Interviewer: The target is the bacterial proteic killer suppression protein: MIKSFRDRRTAAIARGTPSRKLPRDIQRTALKKLRQLEAATNLDDLRIPPGNRLEALRGNREGQHSIRINSQWRICFRFHDGDAHDVEIVDYH

The starting nanobody, numbered sequentially, is: EVKLVESGGGLVQPGGSLRLSCAASGFGFRVETMAWYRQTPGKQRDLVADIDRGGNTKYGDSVKGRFTISRDNTKNTVYLQMNSLKPEDTAVYYCTALWTLLDDPTRLYHSWGQGTQVTVSS

Co-folded model of the target and the binder:
Amino acid sequence: MIKSFRDRRTAAIARGTPSRKLPRDIQRTALKKLRQLEAATNLDDLRIPPGNRLEALRGNREGQHSIRINSQWRICFRFHDGDAHDVEIVDYH
Amino acid sequence: EVKLVESGGGLVQPGGSLRLSCAASGFGFRVETMAWYRQTPGKQRDLVADIDRGGNTKYGDSVKGRFTISRDNTKNTVYLQMNSLKPEDTAVYYCTALWTLLDDPTRLYHSWGQGTQVTVSS
């Protein structure tokens, strides 16, 4: 389950509310991915579909994981005890 | 930390009505959005209705026109009025809240209630 969001724009998308701070063309896909993250009970649940490209992050995002929205945008999060925390839609090139 | 306490579930005949309540309690918080989800065994949780601080509402397609969500911001309480109930409305209903800390409103937290059973049968 998602326990927290890093920012209001990500929380708005998760509720199905459009955000002016994000490209319109990613918002439907972002919502679908956020719903998958909500339903996940462990990290391995997110390896399917394979297009998620589940990845453990490094550097200044060490301790986080990501799944892809598209080639540029990702959802970043921390995952522990079956829950997702600090969920954030990030411009990731 | 915000806790959600649901009430008002039960058994009702088809065509009947039921009113669910959910109160958010805690310290130093502000509730942004409250919502109701429902779940049948083996299925994912489905949105029933949500309501933001401004009173803007959204409904799931299967409940539009029959269910009404409302909130009392002074009590941090959300209500779900369920009319014209059908057997397919039988589920566990979960209250949820998106909330912030008053001293740090940038991060939003998401809390879920324990659920209340609604059963619609003759």
């Amino acid at each position: 389950m998602i326990k927290s969001f890093r920012d209001r724009r990500t929380a708005a998308i998760a509720r199905g509310t459009p955000s002016r701070k994000l490209p319109r063309d990613i918002q439907r896909t972002a919502l679908k991915k956020l719903r998958q993250l909500e339903a996940a009970t462990n990290l391995d649940d997110l390896r399917i579909p394979p297009g998620n490209r589940l990845e453990a992050l490094r550097g200044n995002r060490e301790g986080q994981h990501s799944i892809r929205i598209n080639s540029q945008w990702r959802i970043c999060f921390r995952f522990h005890d079956g829950d997702a925390h600090d969920v954030e839609i990030v411009d990731y090139h | 930390e915000v806790k959600l306490v649901e009430s008002g579930g039960g058994l009702v005949q088809p065509g009947g009505s039921l009113r669910l309540s959910c109160a958010a309690s805690g310290f130093g918080f502000r509730v942004e959005t409250m919502a109701w989800y429902r779940q049948t065994p083996g299925k994912q949780r489905d949105l029933v209705a949500d309501i933001d601080r401004g009173g803007n509402t959204k409904y799931g397609d299967s409940v539009k026109g029959r269910f009404t969500i409302s909130r009392d911001n002074t009590k941090n309480t959300v209500y779900l009025q369920m009319n014209s109930l059908k057997p397919e409305d039988t589920a566990v209903y979960y209250c949820t809240a998106l909330w912030t800390l008053l001293d740090d409103p940038t991060r939003l937290y998401h809390s879920w209630g324990q659920g209340t059973q609604v059963t619609v049968s003759s």

Designer: All structures and binding outcomes here are computed predictions, not measurements.

Interviewer: What happens with T33->Y/K58->R? The binder's T33 hydrogen-bonds to and rests against target R15, while its K58 hydrogen-bonds to target T17.

Designer: The mutant is a better predicted binder and becomes the template for further replacements. Y33 lies against R15 without the hydrogen bond, R58 bonds to the target backbone at R15 and G16, and binder L98 stops packing against R15. Arginine's reach may help, but the two effects aren't separated.

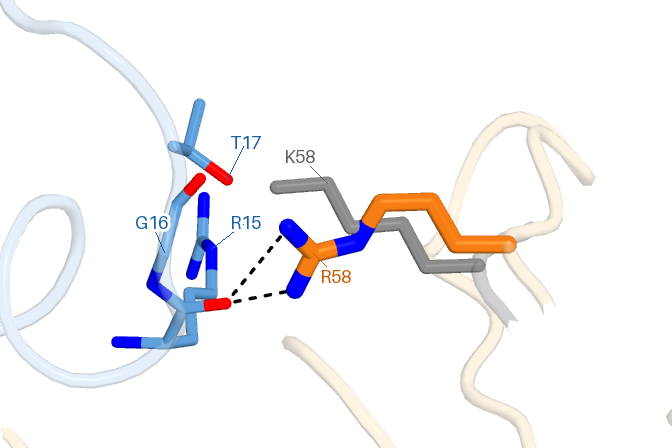
K58->R near target R15, G16 and T17, with the old side chain gray, the new one orange and target residues blue. In every panel, a dashed line is a polar contact in that particular model; a bond that most other predictions lack is treated as absent in the text.

Interviewer: And T106->G? This CDR3 threonine only grazes target R6 and D7.

Designer: Predicted binding is about the same, so the template stays. Glycine brushes those residues and target R8, suggesting the threonine side chain adds little.

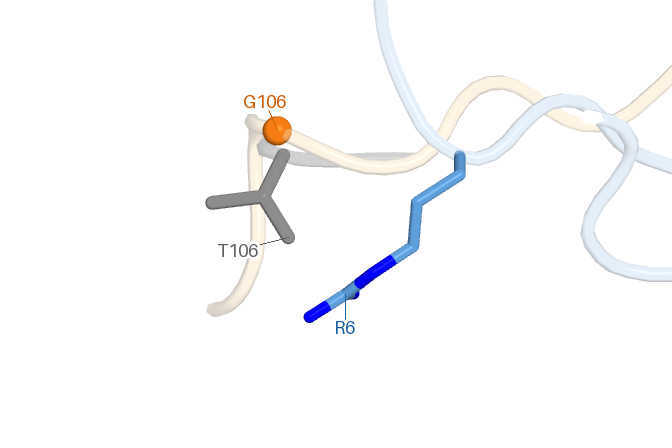
T106->G beside target R6.

Interviewer: What about L98->I/T100->E/T106->G, all in CDR3? L98 rests on target F5, T100 skims target R8, and T106 has those same light contacts.

Designer: This gives a better predicted binder, and all three carry forward. E100 forms a salt bridge with R8, while I98 and G106 touch the target only lightly. The new charge pair is the likeliest reason, though it isn't tested alone.

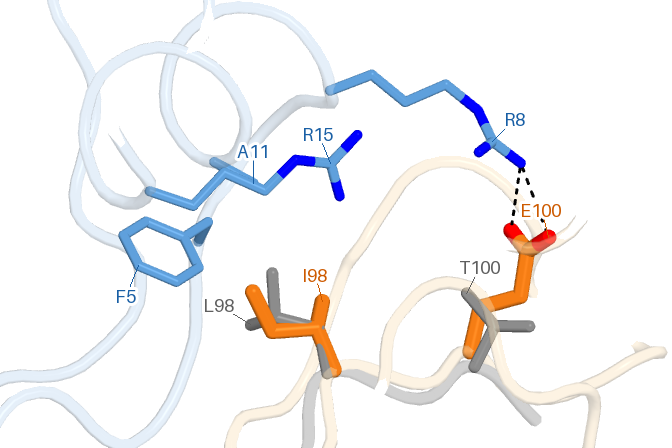
L98->I and T100->E with target F5, R8, A11 and R15.

Interviewer: How does H110->V fare? The histidine hydrogen-bonds to the backbone of target I2, and meets target K3 through packing and a backbone-to-backbone bond.

Designer: It is a far better predicted binder and the new template. Valine gives up the I2 bond, keeps both K3 contacts and adds packing against target F5. A compact, branched hydrophobic residue probably suits both the paired backbones and the neighbouring aromatic ring.

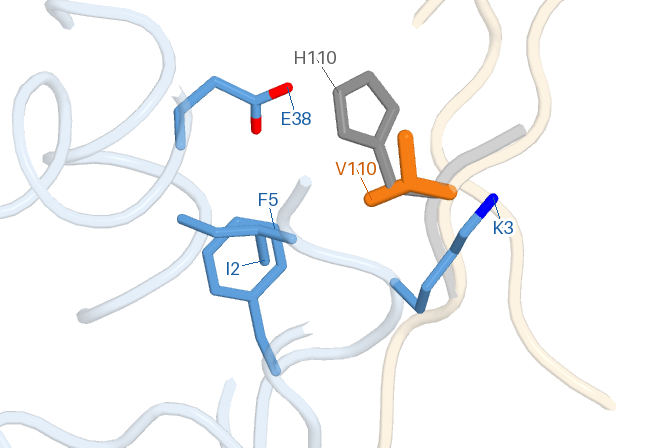
H110->V among target I2, K3, F5 and E38.

Interviewer: Take E32->W/E100->D/R107->L. Both glutamates form salt bridges with target R8, while R107 pairs with target D86 and sits near the like-charged target R6.

Designer: That mutant is a far poorer predicted binder. W32 leans on R8, D100 has no stable contact, and L107 lies against R6 and D86. Losing three salt bridges probably outweighs this packing and a new contact between binder I98 and target R15.

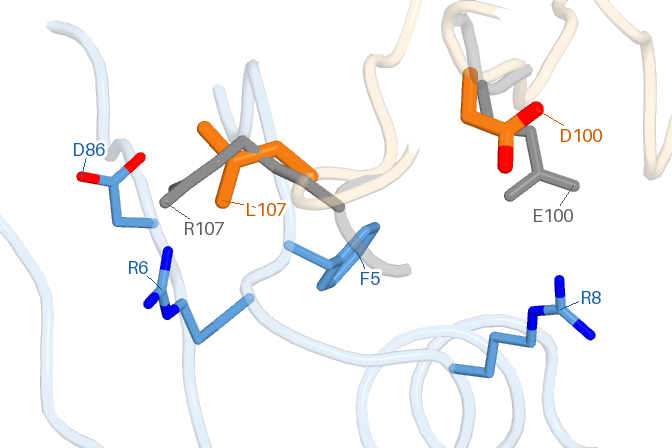
R107->L and E100->D with target F5, R6, R8 and D86.

Interviewer: What of Y33->K/L108->N? Y33 lies against target R15. L108 contacts target R8 and shares a backbone hydrogen bond with target F5.

Designer: The result is a far poorer predicted binder. No reliable bound arrangement emerges, so the new contacts are unknown. Lysine might repel R15, and asparagine might remove useful nonpolar surface.

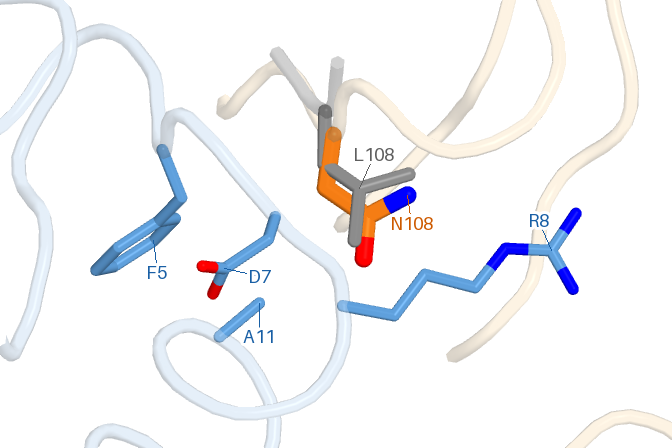
L108->N with target F5, D7, R8 and A11.

Interviewer: And Y33->W/L108->I, at those same contacts with target R15, R8 and F5?

Designer: This is a poorer predicted binder than the template. W33 still meets R15, and I108 keeps the backbone bond while packing against target F5, R8 and A11. The contacts don't explain the decline.

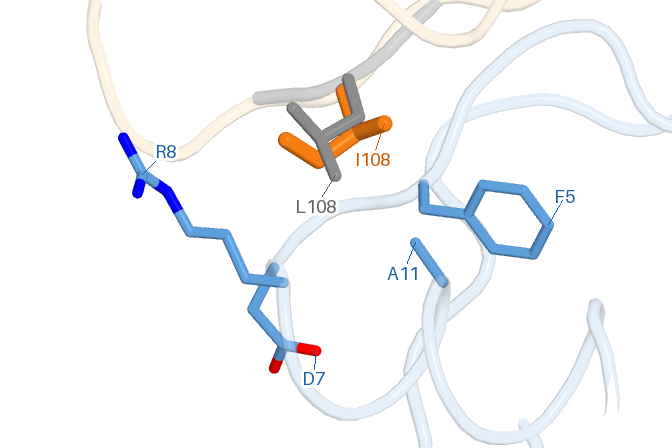
L108->I beside target F5, D7, R8 and A11.

Interviewer: What does V110->Y do? The valine nestles against target K3 and F5.

Designer: It makes a poorer predicted binder. Tyrosine retains the K3 backbone bond and the F5 contact but no longer packs against K3. Its ring may be too bulky to sit as valine does.

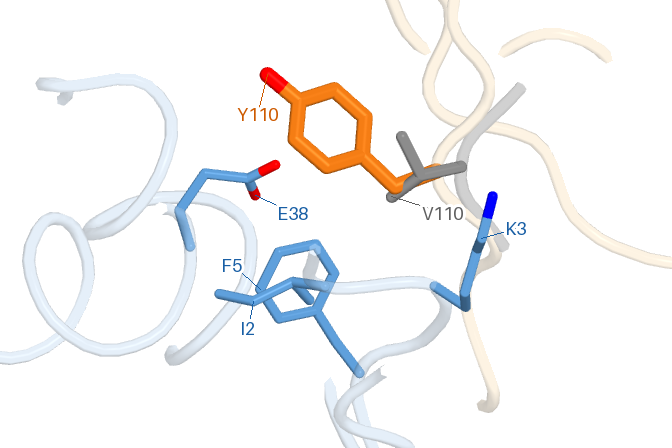
V110->Y among target I2, K3, F5 and E38.

Interviewer: How about Y33->A, removing the CDR1 ring that lies on target R15?

Designer: It is a comparable predicted binder, and the template keeps tyrosine. Alanine still touches R15, which gains a salt bridge with binder D50 and packing from binder I98. Binder R58 also settles against target T17. The ring seems dispensable, perhaps because its neighbours compensate.

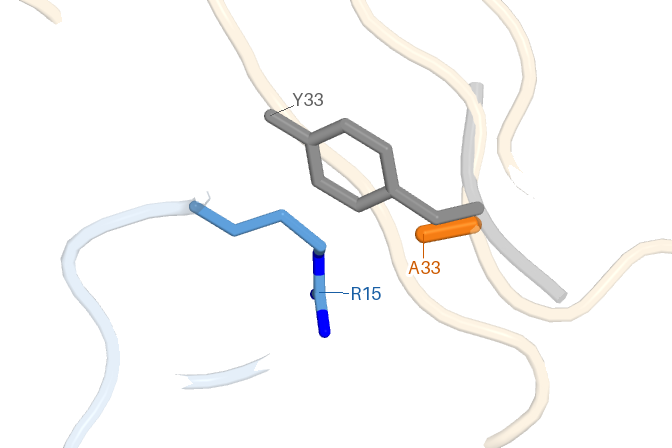
Y33->A next to target R15.

Interviewer: Consider E32->Q/E100->Q/Y109->H. The glutamates pair with target R8, and Y109 rests on target S4.

Designer: Together they yield a poorer predicted binder. Both glutamines hydrogen-bond to R8, H109 only grazes target K3 and S4, and binder R30 no longer sits near the like-charged R8. Neutral hydrogen bonds may be weak substitutes for salt bridges, though the reduced S4 contact could also matter.

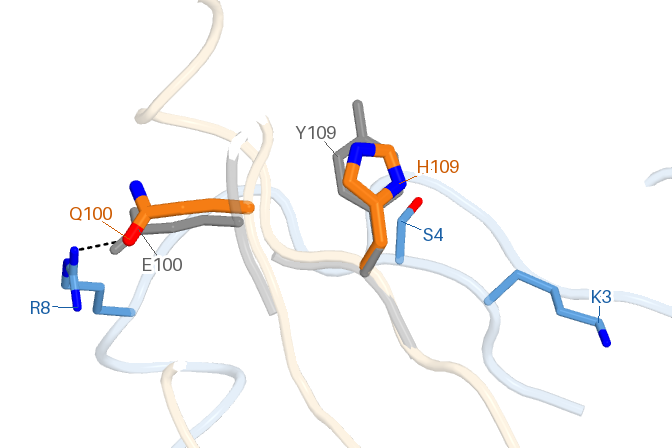
Y109->H and E100->Q with target K3, S4 and R8.

Interviewer: And V110->R, where valine contacts target K3 and F5?

Designer: The mutant is a poorer predicted binder. Arginine keeps the backbone bond and F5 contact and gains a salt bridge with target E38, but loses the K3 packing. The extra charge pair apparently cannot make up for valine's close fit.

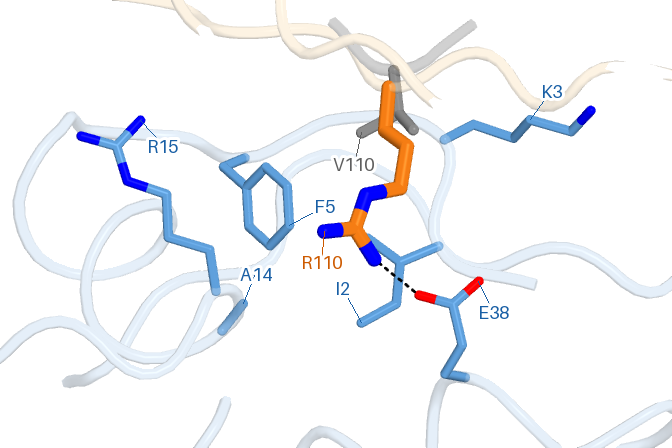
V110->R with target I2, K3, F5, A14, R15 and E38.

Interviewer: What about L108->M? The leucine leans on target R8 and bonds to the backbone of target F5.

Designer: It is neither a better nor a poorer predicted binder, so leucine stays. Methionine preserves both contacts and adds packing against target F5 and A11. The site seems to tolerate a flexible hydrophobic substitute.

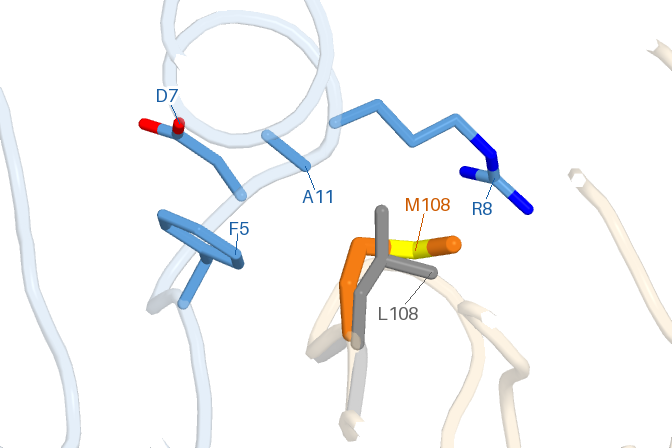
L108->M near target F5, D7, R8 and A11.

Interviewer: How does E32->D/L108->D compare? E32 pairs with target R8, which L108 also touches beside its backbone bond to target F5.

Designer: It comes out a far poorer predicted binder. D32 keeps the salt bridge, and D108 keeps the backbone bond but packs against target F5 and A11 instead of R8. Placing a charge against those nonpolar residues is probably costly, although the shorter acid at 32 may contribute.

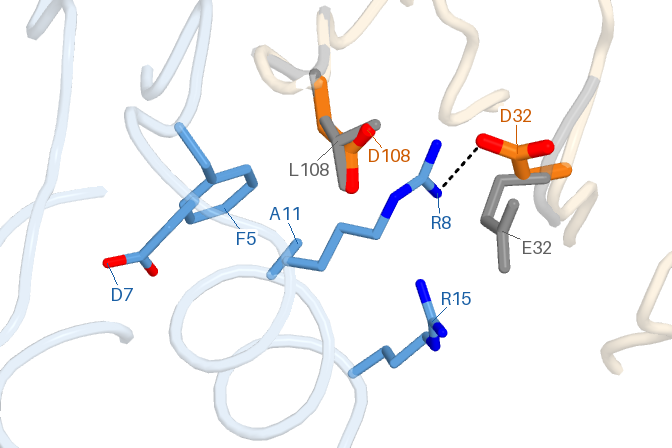
L108->D and E32->D with target F5, D7, R8, A11 and R15.

Interviewer: And G106->Y/R107->I? G106 skims the target from F5 to R8, while R107 forms its salt bridge with target D86.

Designer: This pair produces a far poorer predicted binder. Y106 makes only glancing contacts, and I107 rests on target R6 with no bridge to D86. Both mutants that replace R107 fare badly, hinting that the bridge matters, but neither changes it alone.

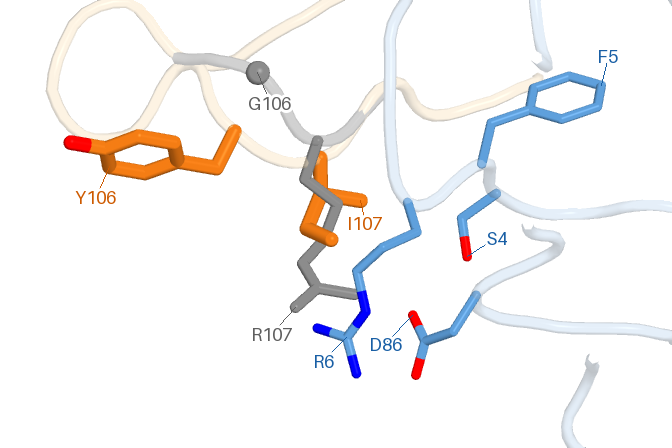
R107->I and G106->Y with target S4, F5, R6 and D86.

Interviewer: What follows from I98->H? The isoleucine just brushes target F5 and R15.

Designer: Predicted binding is essentially unchanged, and isoleucine remains. Histidine packs more fully against both residues, so added contact here doesn't necessarily help.

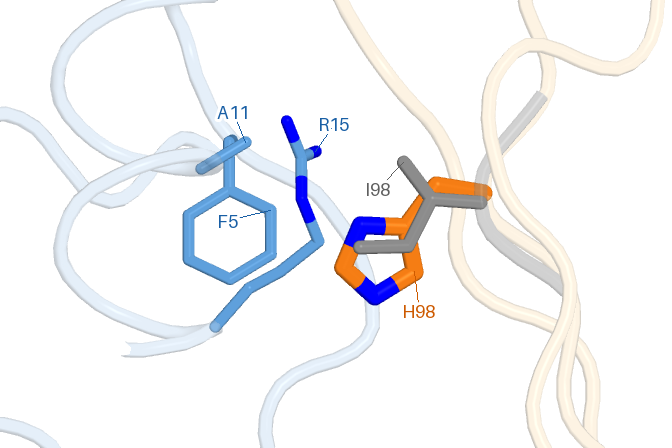
I98->H near target F5, A11 and R15.

Interviewer: What about E100->T/V110->L? E100 pairs with target R8, and V110 sits against target K3 and F5.

Designer: It is a poorer predicted binder. T100 scarcely reaches R8, while L110 keeps the K3 backbone bond and packs against target I2 and F5. Binder R107 gains packing with target S4 and D86, as does binder L108 with target D7. The lost salt bridge, the larger residue at 110, or both could be responsible.

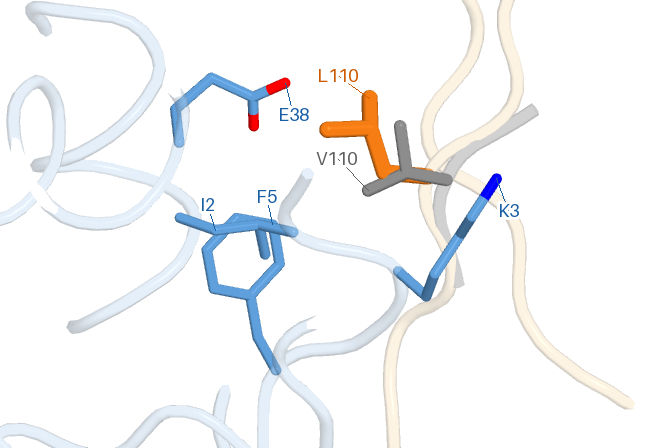
V110->L among target I2, K3, F5 and E38.

Interviewer: Which design is best overall?

Designer: The template carrying T33->Y/K58->R/L98->I/T100->E/T106->G/H110->V, a far better predicted binder than the starting nanobody: EVKLVESGGGLVQPGGSLRLSCAASGFGFRVEYMAWYRQTPGKQRDLVADIDRGGNTRYGDSVKGRFTISRDNTKNTVYLQMNSLKPEDTAVYYCTAIWELLDDPGRLYVSWGQGTQVTVSS

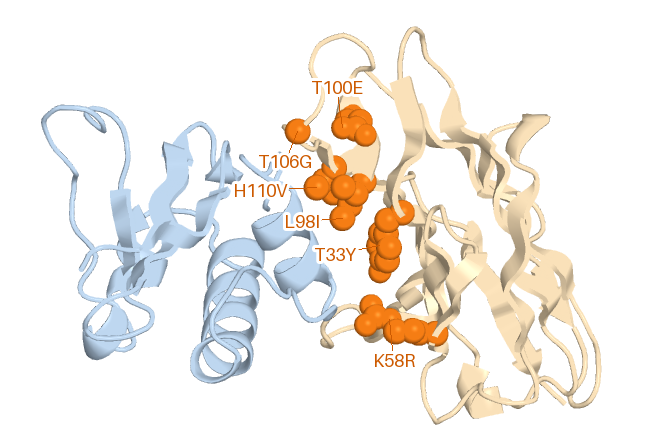
The whole final complex, with the target pale blue, the binder pale orange and side chains that differ from the start as orange spheres.

Interviewer: What does this target want from a binder?

Designer: The predictions favor a CDR3 running along the target's N-terminal segment, with binder 108 and 110 making backbone bonds to target F5 and K3. Valine at 110 is the clearest preference, and leucine or methionine suits 108. Alongside them, binder Y109 and W112 cover target S4 and M1.

Around that core, the favored design has glutamates at 32 and 100 for target R8, arginine at 107 for target D86, and arginine at 58 for the target backbone at R15 and G16, though this evidence comes from combined replacements. There is some freedom at 33, 98 and 106, where alanine, histidine and glycine respectively make little difference.

The predictions argue against large side chains at 110 and, less directly, against polar or charged ones at 108 and giving up the salt bridges to target R8 and D86.